Designing a nanobody against a Chloroflexota SCP2 sterol-binding domain

A surface built from helices and loops poses a double chemical problem: greasy side chains need covering, while any polar group that is buried needs a hydrogen-bond partner to replace water. Here the surface belongs to an SCP2 sterol-binding domain-containing protein from Chloroflexota, and the binder is a nanobody. Nothing was measured; every structure and effect below comes from structure prediction.

Target: MPTIKQLFEWMPQYANEAAIQGVTKTIQFNVTGDDEGQYYIQVADGKVDTGEGAIENPDATITTPADVWLQITSGQLNGAVAYMTGKFKATGDLTVLMAMQNWFNMPGG

Starting nanobody: QVQLVESGGGLVQAGGSLRLSCAASGSVTSSHSMGWYRQAPGKQRELVAAINGDGTIYYADSVKGRFTLSRDNAKNTVYLQMNSLKPEDTAVYYCNVGWMGRYWGQGTQVTVSS

Predicted structure:
């Protein structure tokens, strides 16, 4: 399992170029727990960029323990189940949360 | 590469039963979450049931007690047993697996007549 920082560093290389065409959205992640930190994902101009810190006016904000997010991204935990059972929080444009799953070609293993 | 093939849909009268199957191929293992979503015309796709890598199972409130999800790890296949079907269960049912639910099947139609 990668660290949460490694996950965000890797995500741009897994971008699904076809799925992100015409997309202009940003997502703020507030990671909680022992590995707490802030990260963002920015999709614009046919590219995915990520970074550490806070971004202004994100389209959606996800607040999640690091381990929960790592389990979702590895495919061990269904993200919709995690949201509906309160394992992470999301605010803002929740349609972005659903769309994000198509932006990346990350195998579920 | 992951491919998902759903089967088992059809037309059934209210009160009836159907069993859906989703066979996964490629790099899917028993550590992966697999689930079923459904979408009726003009509505958003909604989660129906999912089984996680640790074996825990979630059901939407609208199907609890009527639907049963099970997994055959040797075949990388999940089954959705749908009992006591209602017209409001009419939808295309999609199997889903992978990172953030990245991989989707083509869907199987379930139609419940009154």
């Amino acid at each position: 399992m990668p660290t949460i920082k490694q996950l965000f560093e890797w995500m741009p290389q897994y971008a699904n170029e076809a799925a992100i065409q015409g997309v202009t959205k940003t997502i703020q992640f507030n990671v909680t727990g022992d590995d707490e930190g802030q990260y963002y994902i920015q999709v614009a101009d046919g590219k995915v960029d990520t970074g550490e810190g806070a971004i202004e006016n994100p389209d959606a904000t996800i607040t999640t323990p690091a381990d929960v997010w790592l389990q979702i991204t590895s495919g061990q935990l269904n993200g919709a189940v995690a949201y509906m059972t309160g394992k992470f929080k999301a605010t803002g444009d929740l349609t972005v949360l659903m769309a994000m799953q198509n932006w990346f070609n990350m195998p579920g293993g | 590469q992951v491919q998902l093939v759903e089967s088992g849909g059809g037309l059934v009268q209210a009160g009836g039963s159907l069993r859906l199957s989703c066979a996964a191929s490629g790099s899917v293992t028993s550590s992966h979450s697999m689930g079923w979503y459904r979408q009726a015309p003009g509505k958003q796709r909604e989660l129906v049931a999912a089984i996680n890598g640790d074996g825990t199972i979630y059901y939407a409130d609208s199907v609890k007690g009527r639907f049963t999800l099970s997994r055959d790890n040797a075949k990388n296949t999940v089954y959705l047993q749908m009992n006591s079907l209602k017209p409001e269960d009419t939808a295309v049912y999609y199997c889903n697996v992978g990172w953030m639910g990245r991989y989707w099947g083509q869907g199987t139609q379930v139609t419940v007549s009154s």

Residues are numbered sequentially along each chain, without an antibody scheme. Mutations are always in the binder, and each variant is built on and compared with the reference, the best design so far. The first reference has no reliably modelled binding position.

Variant 1. When introduced into this binder, Ser33Thr + Gly53His is predicted to impair binding. The mutations add bulk in CDR1 and CDR2, but neither design docks convincingly, so contacts cannot explain the decline.

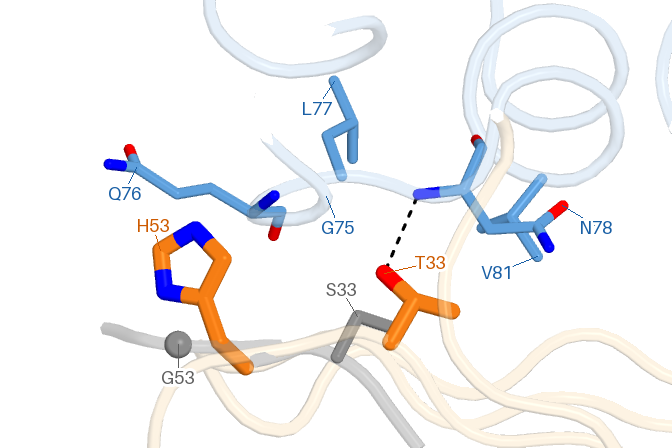
Ser33Thr + Gly53His near target Gly75, Gln76 and Asn78, with old side chains gray, new ones orange and target residues blue. Throughout, dashed lines are the polar contacts of just the one model drawn; the text counts only contacts that most of the models share.

Variant 2. Predicted affinity after Ser31Thr + Tyr58Phe stands about level with the reference. CDR1 gains a methyl and CDR2 loses a hydroxyl, and the binder still finds no definite position.

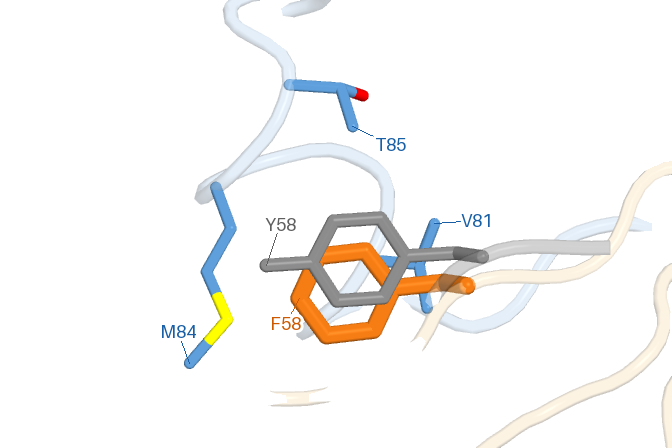
Tyr58Phe near target Val81, Met84 and Thr85.

Variant 3. Modelled binding after Met100Lys is far better than that of the reference. A credible complex appears, with this CDR3 lysine pairing backbone to backbone with target Phe104 and hydrogen bonding to the backbone of target Met106 and Gly108. Its ammonium group probably satisfies loop carbonyls, which methionine's side chain cannot do. This becomes the reference.

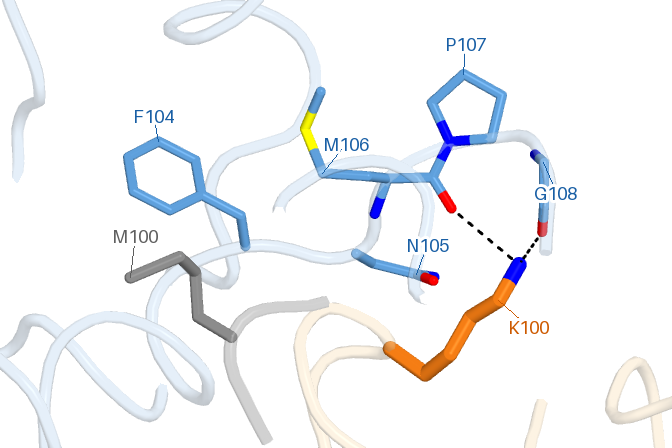
Met100Lys near target Phe104, Met106 and Gly108, with the old binder overlaid.

Variant 4. I'd call Asn52Glu neutral for predicted binding. In CDR2, glutamate keeps asparagine's packing against target Leu77 and its hydrogen bond to the backbone of target Asn78. It adds packing on that asparagine, and binder Tyr103 meets target Ala19, without evident benefit. The reference keeps Asn52.

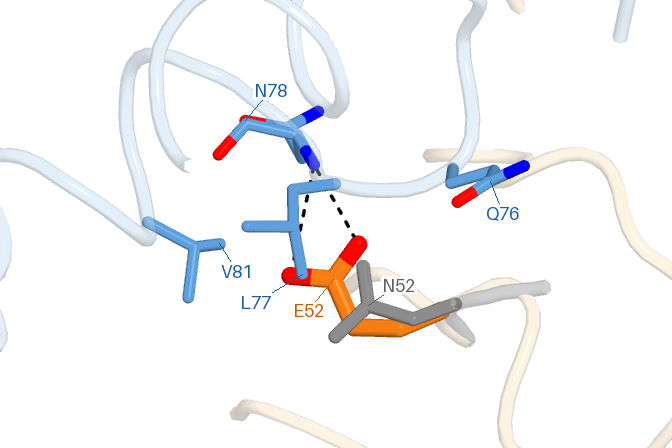
Asn52Glu near target Leu77 and Asn78.

Variant 5. With Gly98Glu, the binder's modelled hold loosens. The CDR3 glycine only grazes target Gln101, whereas glutamate lies against target Gly75 and the binder shifts. Binder Lys100 and Arg102 gain contacts, but Trp99 leaves target Ile72 and Thr73, and His32 leaves target Gly109. A long, charged side chain seems hard to accommodate here.

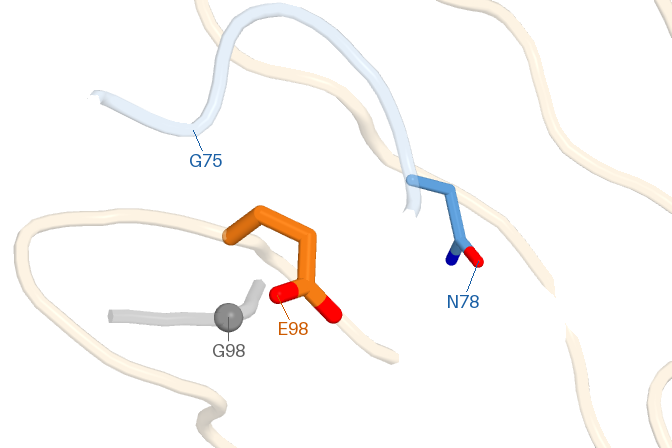
Gly98Glu near target Gly75 and Asn78, with the old binder overlaid.

Variant 6. Introducing Asn52Ser is predicted to impair binding severely, leaving no dependable complex. Asparagine and glutamate both reach target Leu77 and the backbone of Asn78; serine is probably too short to do both jobs.

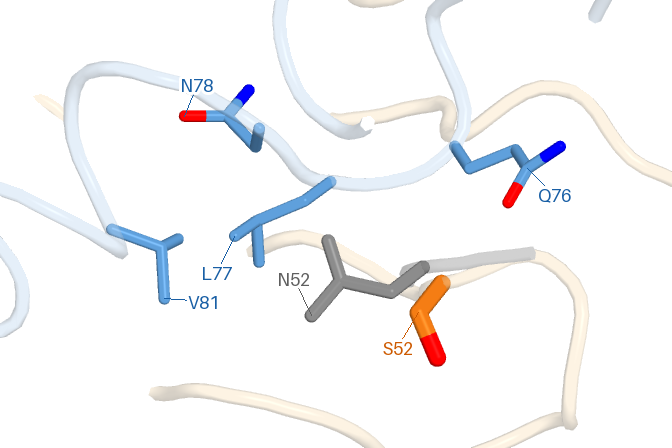
Asn52Ser overlaid near target Leu77 and Asn78.

Variant 7. Computed affinity after Gly53Val + Arg102Gln stands above that of the reference. In CDR2, valine retains glycine's backbone hydrogen bond with target Gln76 and adds packing against it. In CDR3, glutamine brushes target Asn102, much as arginine brushed Asn16 and Asn102. Binder Ser33 gains hydrogen bonds to the backbone of target Gly75 and Asn78, while His32 loses target Gly109. A snugger fit along this loop may explain the gain, though neither mutation is tested alone. Both enter the reference.

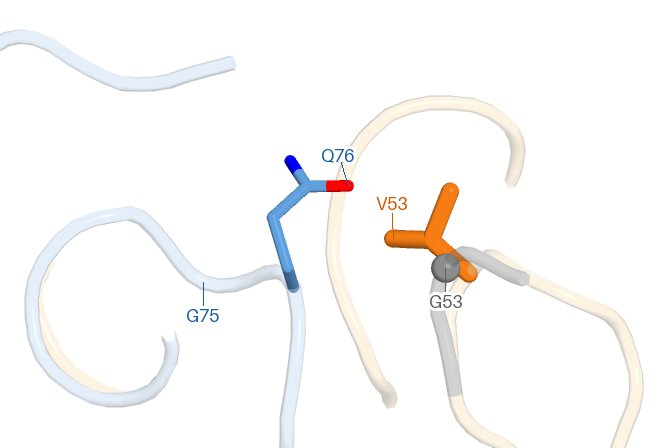
Gly53Val near target Gly75 and Gln76.

Variant 8. Binding after Ser31Ala + Gly98Pro is predicted to be far worse, and the docking becomes uncertain. Both original residues make only glancing contacts, CDR1 Ser31 with target Gly75 and Gln76, and Gly98 with target Gln101. Proline could distort CDR3, but the lost serine hydroxyl may also matter.

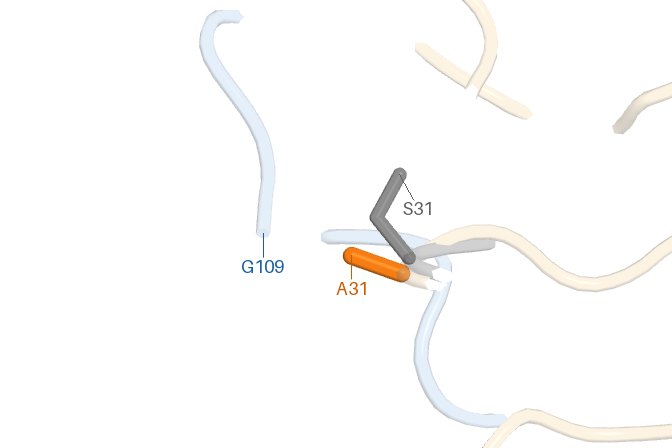
Ser31Ala overlaid near target Gly109.

Variant 9. I'd call Tyr58Arg + Tyr103Phe a heavy loser in predicted binding, with no convincing complex. In the reference, Tyr58 rests on target Val81 and Thr85, and CDR3 Tyr103 on target Ala19. Arginine's charge may suit that largely nonpolar helix face poorly, although the two effects cannot be separated.

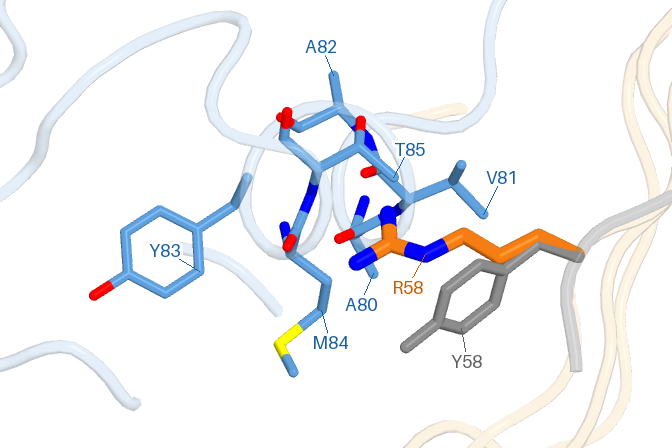
Tyr58Arg overlaid near target Val81, Met84 and Thr85.

Variant 10. With His32Tyr + Lys100His, the computed hold loosens sharply, and the binder has no settled position. CDR1 His32 had packed against target Gly75, and Lys100 had bonded to the backbone of target Phe104 and Met106. Histidine may lack lysine's reach, or tyrosine may crowd the contact at Gly75.

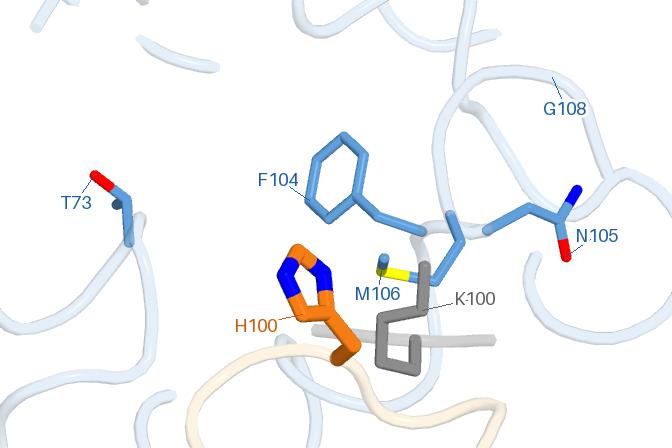
Lys100His near target Phe104, Met106 and Gly108.

Variant 11. Once introduced, Ser33Tyr + Tyr58Ala is expected to impair binding greatly, and no reliable complex remains. Ser33 had nestled against target Gly75 and Asn78, hydrogen bonding to their backbone, where a ring may not fit. Alanine also removes the ring covering target Val81 and Thr85. Either could be responsible.

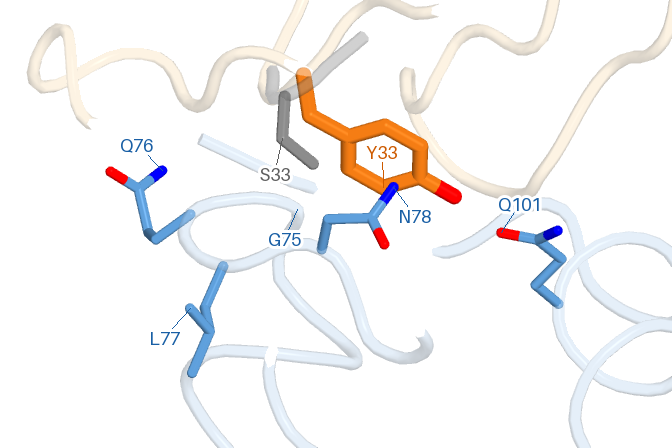
Ser33Tyr overlaid near target Gly75 and Asn78.

Variant 12. Predicted affinity after Lys100Ile + Tyr103Phe falls far below that of the reference. The docking is doubtful, so the contacts with target Phe104, Met106 and Ala19 are no longer assured. Like methionine, isoleucine has no side-chain donor for the target backbone. That fits variant 3, but Tyr103Phe also features in variant 9 and may contribute.

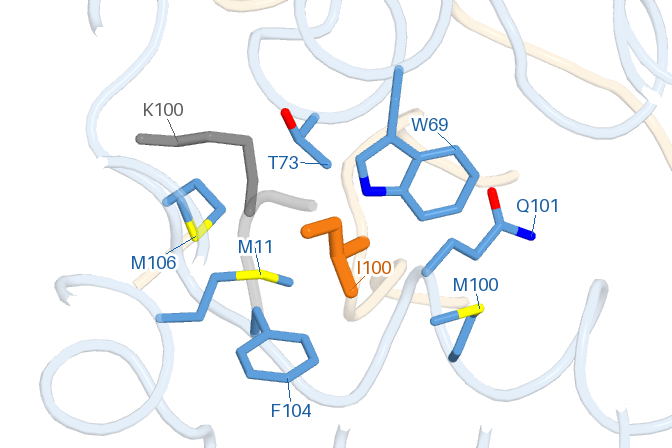
Lys100Ile overlaid near target Phe104 and Met106.

Variant 13. Modelled binding after Trp99Tyr is far worse, with no trustworthy complex. This CDR3 tryptophan fills a mostly hydrophobic pocket formed by target Met11, Trp69, Ile72, Thr73, Met100, Gln101, Phe104 and Met106, while its backbone pairs with Gln101 and Met106. Tyrosine's smaller ring probably underfills the pocket and brings a hydroxyl into greasy surroundings.

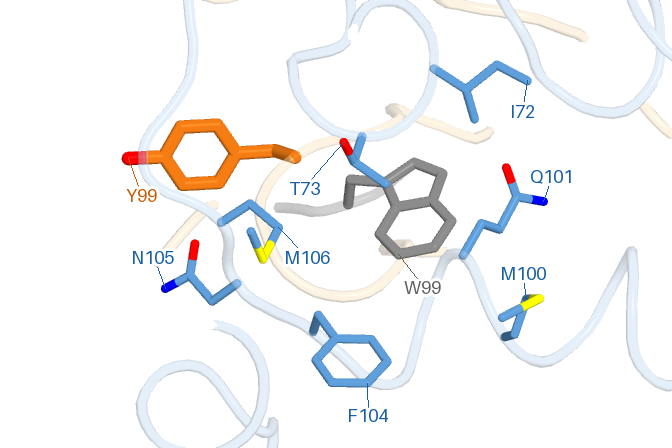
Trp99Tyr overlaid near target Ile72, Met100, Phe104 and Met106.

Variant 14. I'd call Gly98Ala + Tyr103Ser a winner for predicted binding. Alanine packs against target Gln101, which glycine only grazed, and binder Asn96 gains a hydrogen bond to it. Serine gives up tyrosine's contact with target Ala19 and just brushes target Asn102, while binder Ser33 loses the bonds gained in variant 7. A methyl may fit where glutamate could not, but the credit belongs to the pair. Both join the reference.

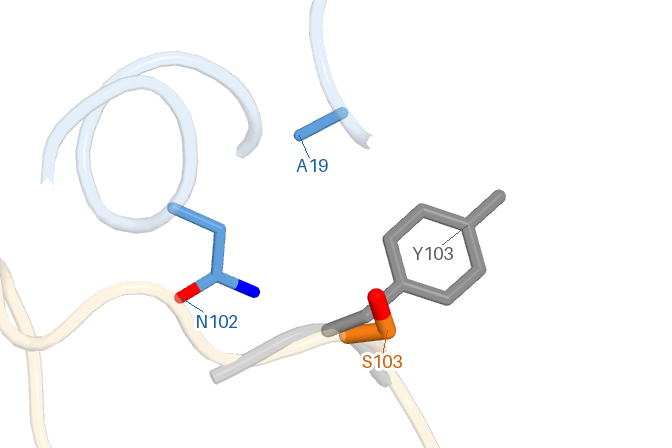
Tyr103Ser near target Ala19 and Asn102.

Variant 15. With Ser33Tyr + Gly101Trp, the predicted hold weakens drastically and the binder's placement becomes unclear. Ser33 had lain against target Gly75 and Asn78, and the backbone of CDR3 Gly101 had hydrogen bonded to target Asn16 and Phe104. Such close approaches probably leave little room for either ring.

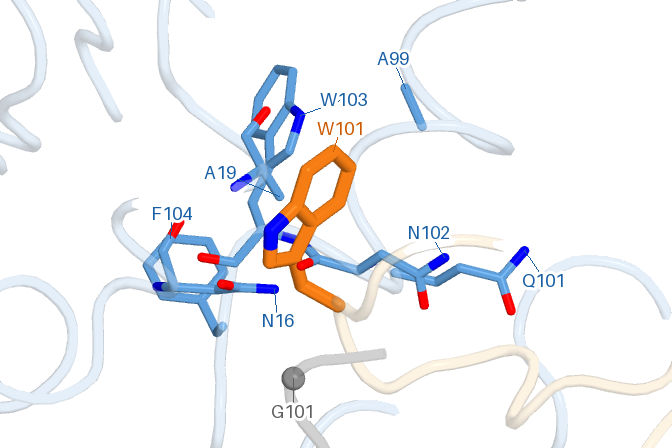
Gly101Trp overlaid near target Asn16, Asn102 and Phe104.

Variant 16. In this binder, Tyr58Phe + Gly101Leu is predicted to impair binding greatly. Phenylalanine preserves tyrosine's packing on target Val81, Met84 and Thr85, and framework Leu47 gains a contact with Met84. Leucine, however, loses glycine's hydrogen bonds and merely skims target Asn16 and Asn102. Binder Lys100 also loses its bond to target Phe104, and Asn96 its bond to target Gln101. This suggests crowding at position 101, though no variant isolates it.

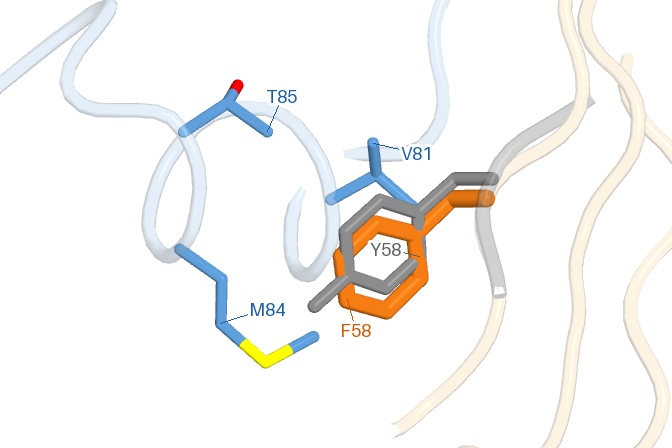
Tyr58Phe near target Val81, Met84 and Thr85.

The best design is variant 14, carrying Gly53Val + Gly98Ala + Met100Lys + Arg102Gln + Tyr103Ser. It has a confidently modelled interface and far better predicted binding than the start.

Final nanobody: QVQLVESGGGLVQAGGSLRLSCAASGSVTSSHSMGWYRQAPGKQRELVAAINVDGTIYYADSVKGRFTLSRDNAKNTVYLQMNSLKPEDTAVYYCNVAWKGQSWGQGTQVTVSS

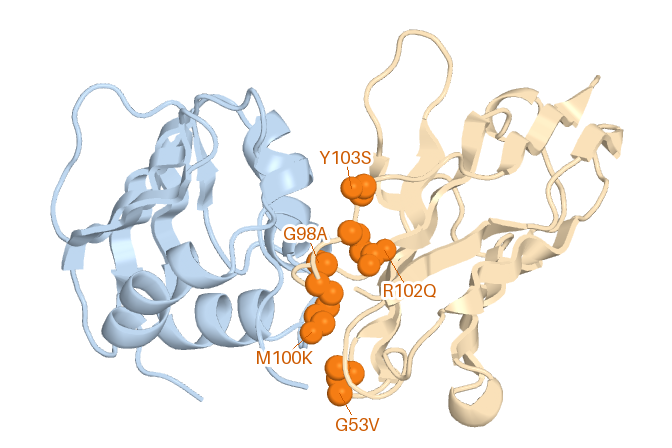
The final complex, with the target pale blue, the binder pale orange and side chains that differ from the start as orange spheres.

For this target, the predictions favor a CDR3 with Trp99 filling the hydrophobic pocket and Lys100 bonding to the target backbone around Phe104 and Met106. They also favor a side chain at binder position 52 that reaches target Leu77 and Asn78, as asparagine and glutamate do. Paired mutations point more tentatively to alanine at binder position 98, glycine at 101, serine at 33, valine at 53 and an aromatic ring at 58 over target Val81, Met84 and Thr85. In the final model, framework Tyr37, Leu47 and Trp104 extend the interface across target Asn78, Ala80, Val81, Met98 and Gln101. The predictions argue against shrinking binder Trp99 or Asn52, replacing Lys100 or putting glutamate at 98 and, less certainly, against proline at 98 or bulk at 33 and 101.